The starting design was an antibody Fv modelled against a carrier domain-containing protein from Rhodobacterales, where it sat on a largely helical surface of acidic and hydrophobic residues.

Target sequence: MTNSIPSALREYARELLDITDLPEDAMFLELGGNSLSAVMLANRLEEDFGIRVCTEDILVSTLPELDEICSGLSPEG

Starting design: VH: EVQLQQSGPELVKPGASVKISCKASGYDLTYLTSNWVKQSHGKNLEWIGLIFLKSGTTRYNQKFKGKATLTVDKSSRTAYMELLSLTSEDSAVYYCARGESAFAKFDVWGAGTTVTVSS VL: DIQMTQTTSSLSASLGDRVTISCRASQDKIIFVHWYQQKPDGTVNLLIFYTDKLSSGVPSRFSGSGSGTDYSLTISNLEQEDIATYFCQQNGPSPLTFGGGTKLEIK

Co-folded model of the target and the binder:
């Protein structure tokens, strides 16, 4: 489960935001995210998958939207 | 370099539907979304919705659910918006706009498509 | 929905002037504001994104600022090509919403 970017995103969000319920229509900010947790998420993605997502994009995106952004940034692409 | 080419103006009768196309020219790895915006005779711009060009996933302004349908032909990189059950209130210029890398900022706009609904 | 209000609908200024266009959100729930320029021929350009970041190819005489509910676009050293209507757009809660526009003319 943690080997895919969508699965990792949800795992990171649960850990960083200390929540278990992840409504798919909520922006990261609406899930309780802030600039610090957005930076931490970006760093986790870079460390684990080698992709760099802009922290502003993270704050205003839902998890499905982040799936789309990350898919477009995949290094093997 | 990237340009969005929209289909030409439409003159239609009330109750009809119209389908507007938007096609990117040039190669662009950062072209993630096509956004659609309504402008009524120099009035406020209204965001209609977006479609992800790779997956066909859509997000709509709830005001336009049932009025607008967004689709994409992935092989031609052409996005479409269909407007249903047209009334005079749908007369407007409709823009498509590119969401670069982030889907919510519109860095390239088409020239607009004028839709005129006449009784 | 978040309403974005540009209280100045029309503005007249002289070449070389410093011009500030304001945009206010109806609620303190927005995160970022983008600014667009619509030329008289209908051409639309992104000027400023994420409140204060200059879009590629946009002259540095354009700048943006703001937080909370109050945002602004500043044009220093106004030039003839800056005749346009300027729109703010909030990037926060869905739906994305635009201000009513501020038409800038050179007197």

All structures and outcomes here were predicted computationally, and none was tested by experiment. Residues are numbered sequentially along each chain, and binder residues are marked VH or VL.

On the VH side, Arg59 formed a salt bridge with target Glu65, while VH Phe103 lay against target Ser61 and Glu65. VH Ser55 and Thr57 hydrogen-bonded to target Glu68, with VH Phe52 alongside, and VH Leu32 touched target Ile69. VL Ile31, Phe32 and Pro93 together covered target Met27, Leu29 and Val60. VL Tyr50 hydrogen-bonded to target Asp57, and VL Lys53 paired with target Glu56.

## Design 1: VH p.Ala102Gly

This substitution removed a methyl group from CDR-H3, where the alanine had no lasting contact with the target. The design ranked better and became the best design so far. The backbone of VH Gly102 now hydrogen-bonded to target Asp57, perhaps because a smaller, more flexible residue let the loop approach.

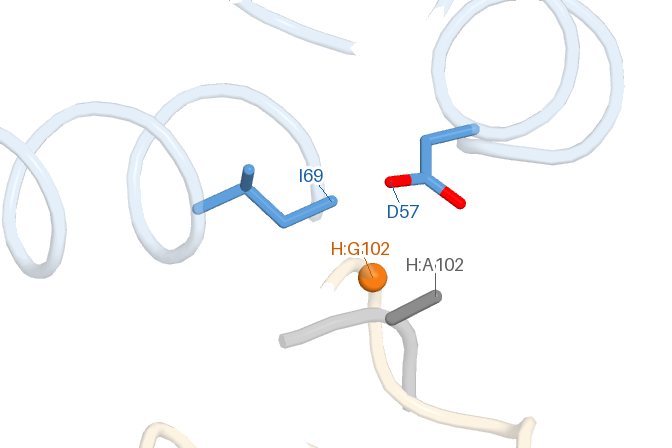
VH p.Ala102Gly, with the old side chain in gray, the new in orange, and target Asp57 and Ile69 in blue. These views use one predicted model apiece and draw its polar contacts as dashes; the description keeps to bonds found in a majority of the models.

## Design 2: VH p.Arg59Gly and VL p.Ile30Val

VH Arg59 in CDR-H2 had paired with target Glu65, and VL Ile30 in CDR-L1 had rested on target Leu29. Shortening both gave a far poorer predicted binder, and the pair was dropped. No reliable pose emerged. Lost side-chain contact or a loosened backbone may have been responsible, but neither substitution could be singled out.

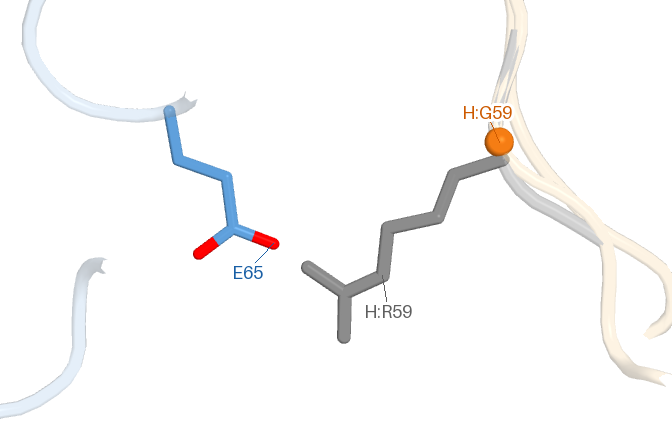
An overlay of VH p.Arg59Gly near target Glu65.

## Design 3: VH p.Ser101Gly and VL p.Ser94Arg

VH Ser101 in CDR-H3 had hydrogen-bonded to target Asp57, whereas VL Ser94 in CDR-L3 had no consistent partner. The predicted effect was positive, and both substitutions joined VH Gly102 in the best design so far.

VL Arg94 formed a salt bridge with target Glu65 and a hydrogen bond to the backbone of target Val60. Arginine suits such a spot because its guanidinium group can serve a carboxylate and a carbonyl at once. VH Gly101 only grazed target Asp57 and Ile69, and the VL Lys53 bridge to target Glu56 disappeared. The arginine's contacts plausibly outweighed those losses, although neither substitution was tried alone.

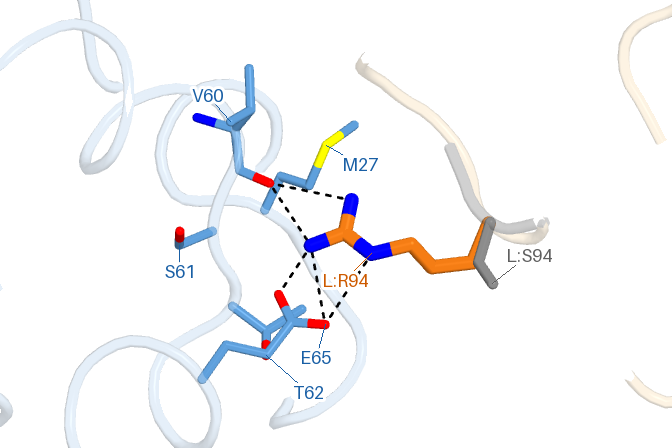
VL p.Ser94Arg among target Met27, Val60, Ser61, Thr62 and Glu65.

## Design 4: VH p.Gly102Ile and VL p.Gly92Arg

By now VH Gly102 only brushed target Asp57 and Ile69, as VL Gly92 in CDR-L3 did target Met27. With both enlarged, the design ranked far worse and was set aside.

VH Ile102 pressed against target Glu65, Glu68 and Ile69, while VL Arg92 engaged target Glu65 and the Val60 backbone. However, the pose shifted, VH Ser55 lost its hydrogen bond to target Glu68, and VH Glu100 came near the similarly charged target Asp57. The added bulk probably made new contacts at the expense of the overall fit.

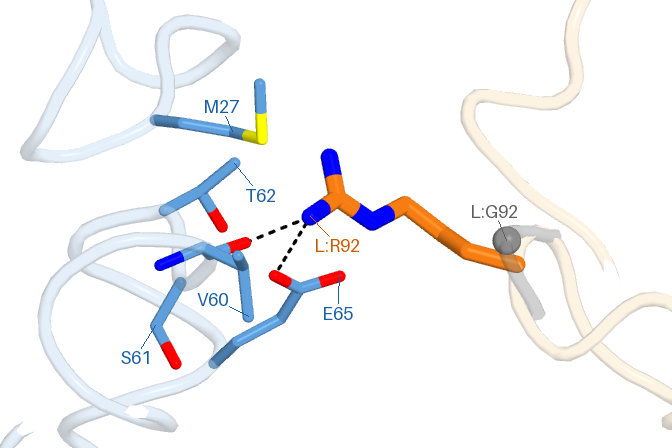
An overlay of VL p.Gly92Arg near target Met27, Val60 and Glu65.

## Design 5: VL p.Gly92Pro

Proline replaced the glycine that skimmed target Met27. The predicted effect was negative, so glycine stayed. VL Pro92 did contact target Met27 and Val60, and the VL Lys53 salt bridge returned, but VL Tyr50 lost touch with target Cys54. Proline restricts the backbone, which may have suited this loop poorly.

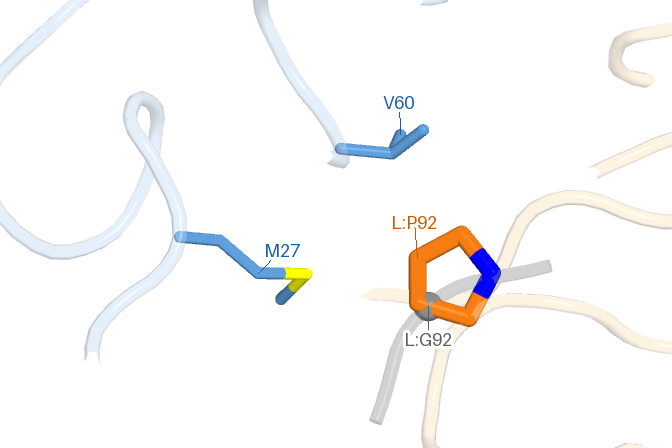
VL p.Gly92Pro beside target Met27 and Val60.

## Design 6: VL p.Ile31His

VL Ile31 in CDR-L1 had spanned target Met27, Leu29 and Val60. The histidine variant was a poorer predicted binder and was not kept. Of those partners, only target Leu29 remained. A flat, polar ring probably matched this hydrophobic patch less well than a branched aliphatic chain.

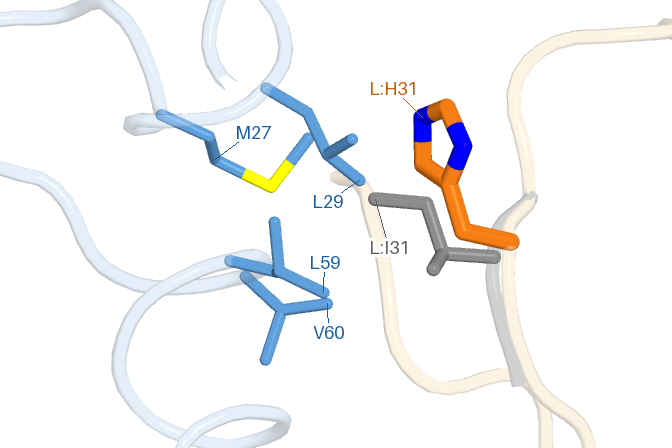
VL p.Ile31His with target Met27, Leu29, Leu59 and Val60.

## Design 7: VH p.Phe52Tyr and VH p.Ser55Asp

Both CDR-H2 residues had engaged target Glu68, the phenylalanine through packing and the serine through a hydrogen bond. The design ranked much worse and was discarded. It could not be placed on the target with confidence. Repulsion between the new aspartate and target Glu68 was a plausible cause, though the tyrosine hydroxyl could also have interfered.

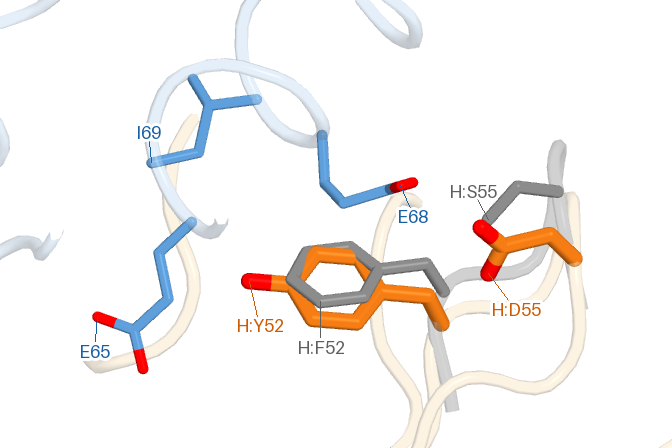
VH p.Phe52Tyr and p.Ser55Asp with target Glu65, Glu68 and Ile69.

## Design 8: VL p.Phe32Lys and VL p.Pro93Leu

VL Phe32 in CDR-L1 had lain across target Glu56 and Val60, and VL Pro93 in CDR-L3 against target Met27. The predicted effect was strongly negative, and neither substitution was retained. Neither new side chain held a stable contact, and VH Thr57 stopped packing against target Glu68. Uncovering the hydrophobic patch likely contributed.

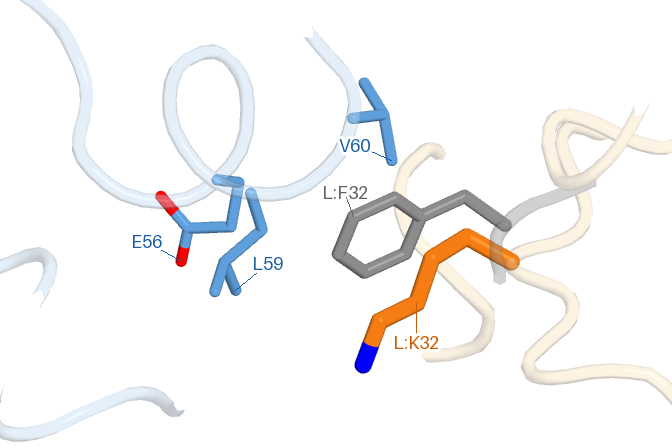
VL p.Phe32Lys near target Glu56, Leu59 and Val60.

## Design 9: VL p.Phe32Arg

Here only the ring over target Glu56 and Val60 was replaced. The design ranked worse, leaving phenylalanine in place. VL Arg32 formed a salt bridge with target Glu56 but did not reproduce the ring's packing. Charged groups give up favorable contacts with water when they pair, so the bridge may have been worth less than the nonpolar contact.

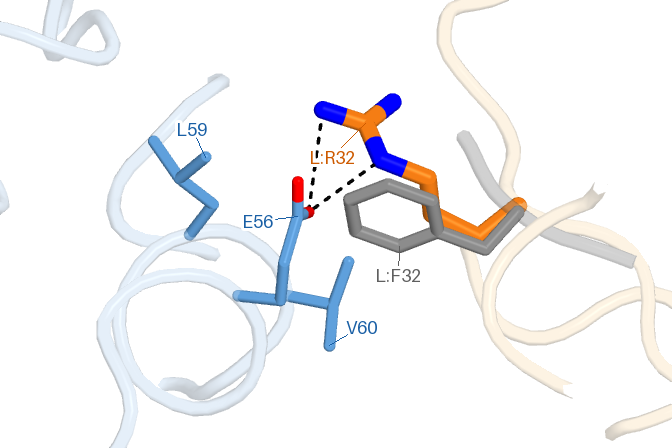
VL p.Phe32Arg near target Glu56, Leu59 and Val60.

## Design 10: VH p.Arg59Glu

This substitution reversed the charge of a residue that both lay against target Glu65 and formed a salt bridge with it. The ranking was essentially unchanged, and arginine was kept. VH Glu59 still contacted target Glu65 despite their like charges, and VH Leu32 gained contact with target Ile69. The contacts did not readily explain this tolerance, but it suggested that the salt bridge was dispensable.

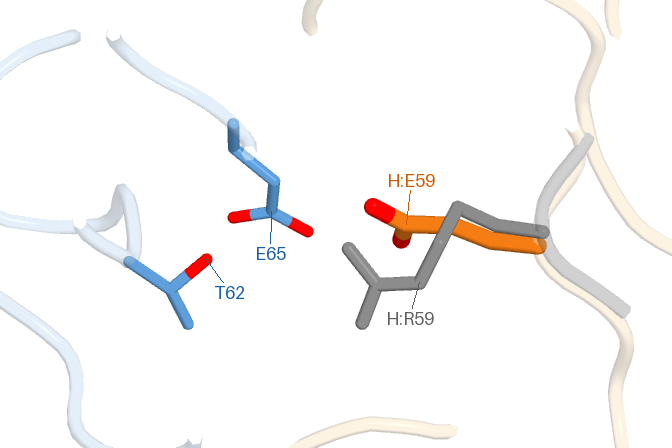
VH p.Arg59Glu beside target Thr62 and Glu65.

## Design 11: VH p.Leu32Met and VH p.Phe52His

VH Leu32 in CDR-H1 had rested on target Gly72, and VH Phe52 on target Glu68. The result was a much poorer predicted binder, which was dropped. The Fv adopted a different pose, with VH His52 against target Leu29 and Val60 and VH Met32 lacking a regular partner. One or both original residues probably helped set the orientation.

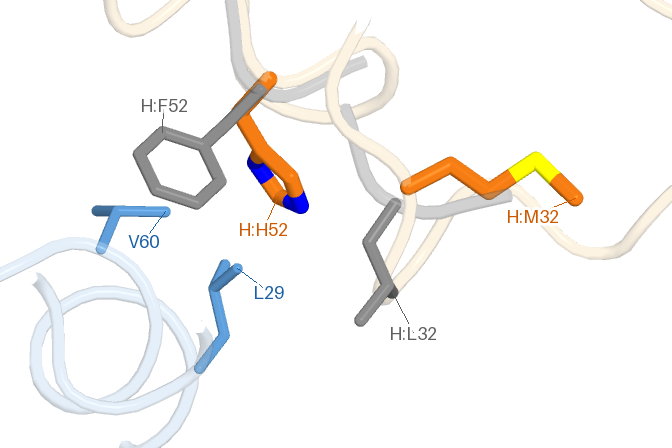
An overlay of VH p.Phe52His and p.Leu32Met with target Leu29 and Val60.

## Design 12: VH p.Lys54Arg and VL p.Arg94Lys

VH Lys54 in CDR-H2 had bonded to the target Ser71 backbone and paired with target Glu76. VL Arg94 had linked target Val60 and Glu65. Although both charges were preserved, the design ranked worse and was not adopted.

VH Arg54 hydrogen-bonded to the backbone at target Ser71, Ser74 and Glu76 but lost the salt bridge. VL Lys94 kept its bridge to target Glu65 but lost the backbone bond. Either loss might have explained the decline.

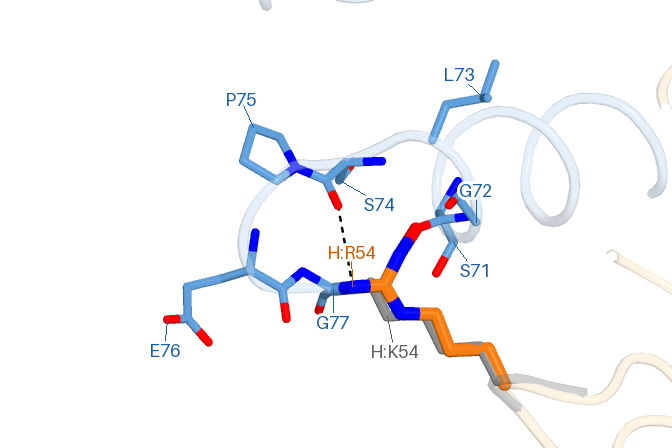
VH p.Lys54Arg beside target Ser71, Ser74 and Glu76.

## Design 13: VH p.Ser55Val

Valine replaced the serine that hydrogen-bonded to target Glu68. The predicted effect was large and negative, so serine remained. VH Val55 touched the glutamate without bonding to it, and contacts gained elsewhere did not compensate. This single substitution suggested that the carboxylate needed a small hydrogen-bond donor here.

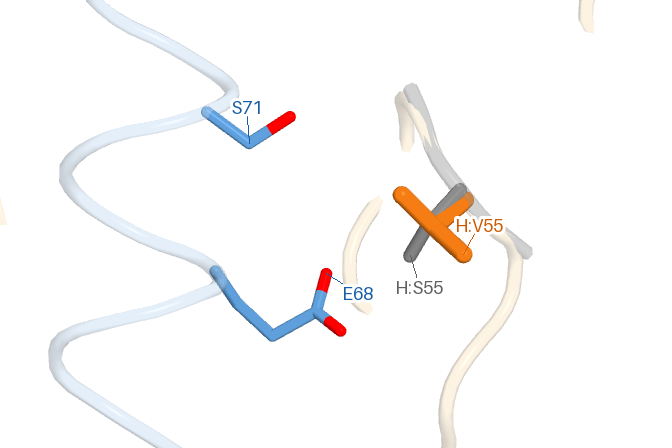
VH p.Ser55Val with target Glu68 and Ser71.

## Design 14: VH p.Leu29Val

VH Leu29 in CDR-H1 had made no persistent target contact. Shortening it had a neutral predicted effect, and leucine was kept. The valine only brushed target Gly72 and Leu73, consistent with a peripheral position.

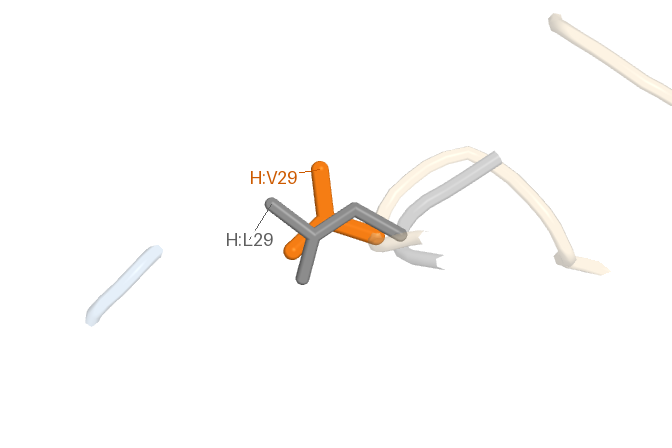
VH p.Leu29Val, with no target residue close enough to be drawn.

## Design 15: VL p.Gly92Leu

The glycine lightly touching target Met27 was changed to leucine. This gave a poorer predicted binder and was not carried forward. VL Leu92 settled against target Met27, but VL Phe32 and Arg94 both lost their contacts with target Val60. As with proline, filling this space seemed to disturb contacts elsewhere.

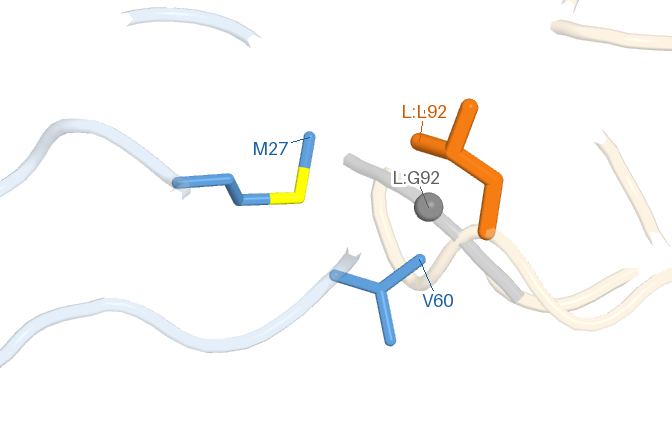
VL p.Gly92Leu beside target Met27 and Val60.

## Design 16: VH p.Gly101Asp

VH Gly101 had just reached target Asp57 and Ile69. With aspartate there, the design ranked far worse and was rejected. The same faint contacts persisted and offered no clear explanation. Repulsion from target Asp57 or reduced loop flexibility were possible causes.

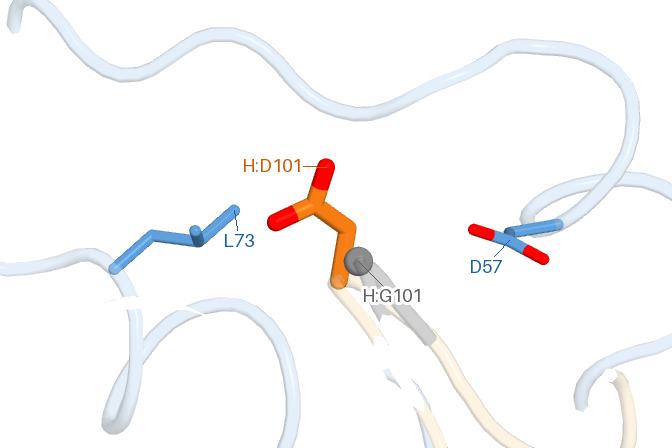
VH p.Gly101Asp with target Asp57 and Leu73.

## The best design and what the target favored

Design 3 was the best overall, carrying VH p.Ser101Gly, VH p.Ala102Gly and VL p.Ser94Arg. It ranked far better than the starting design, and its interface was predicted with moderate confidence.

Final design: VH: EVQLQQSGPELVKPGASVKISCKASGYDLTYLTSNWVKQSHGKNLEWIGLIFLKSGTTRYNQKFKGKATLTVDKSSRTAYMELLSLTSEDSAVYYCARGEGGFAKFDVWGAGTTVTVSS VL: DIQMTQTTSSLSASLGDRVTISCRASQDKIIFVHWYQQKPDGTVNLLIFYTDKLSSGVPSRFSGSGSGTDYSLTISNLEQEDIATYFCQQNGPRPLTFGGGTKLEIK

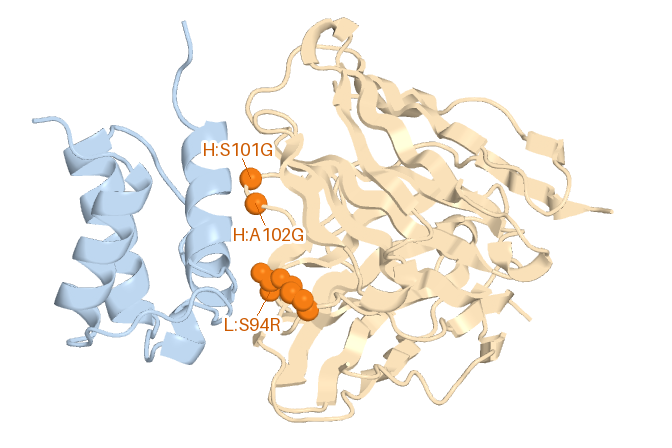
The whole final complex, with the target in pale blue, the binder in pale orange and side chains that differ from the start as orange spheres.

The predictions favored polar partners for the target's glutamates: a small donor at VH Ser55 facing target Glu68, supported by VH Phe52 and Thr57, and an arginine at VL 94 reaching both target Glu65 and the Val60 backbone. Over target Met27, Leu29 and Val60, they favored nonpolar cover from aliphatic VL Ile31 and aromatic VL Phe32, with VL Pro93 alongside. The evidence for VH Phe52, VL Pro93 and VL Arg94 came only from paired substitutions, and VH Thr57 was never varied.

Glycine was preferred at VH 101, VH 102 and VL 92, while VH 59 tolerated either charge. The predictions argued against bulk at those glycines, acidic residues at VH 101 and probably VH 55, loss of the VH 55 hydroxyl, and polar replacements over the hydrophobic patch, even when they offered a new salt bridge.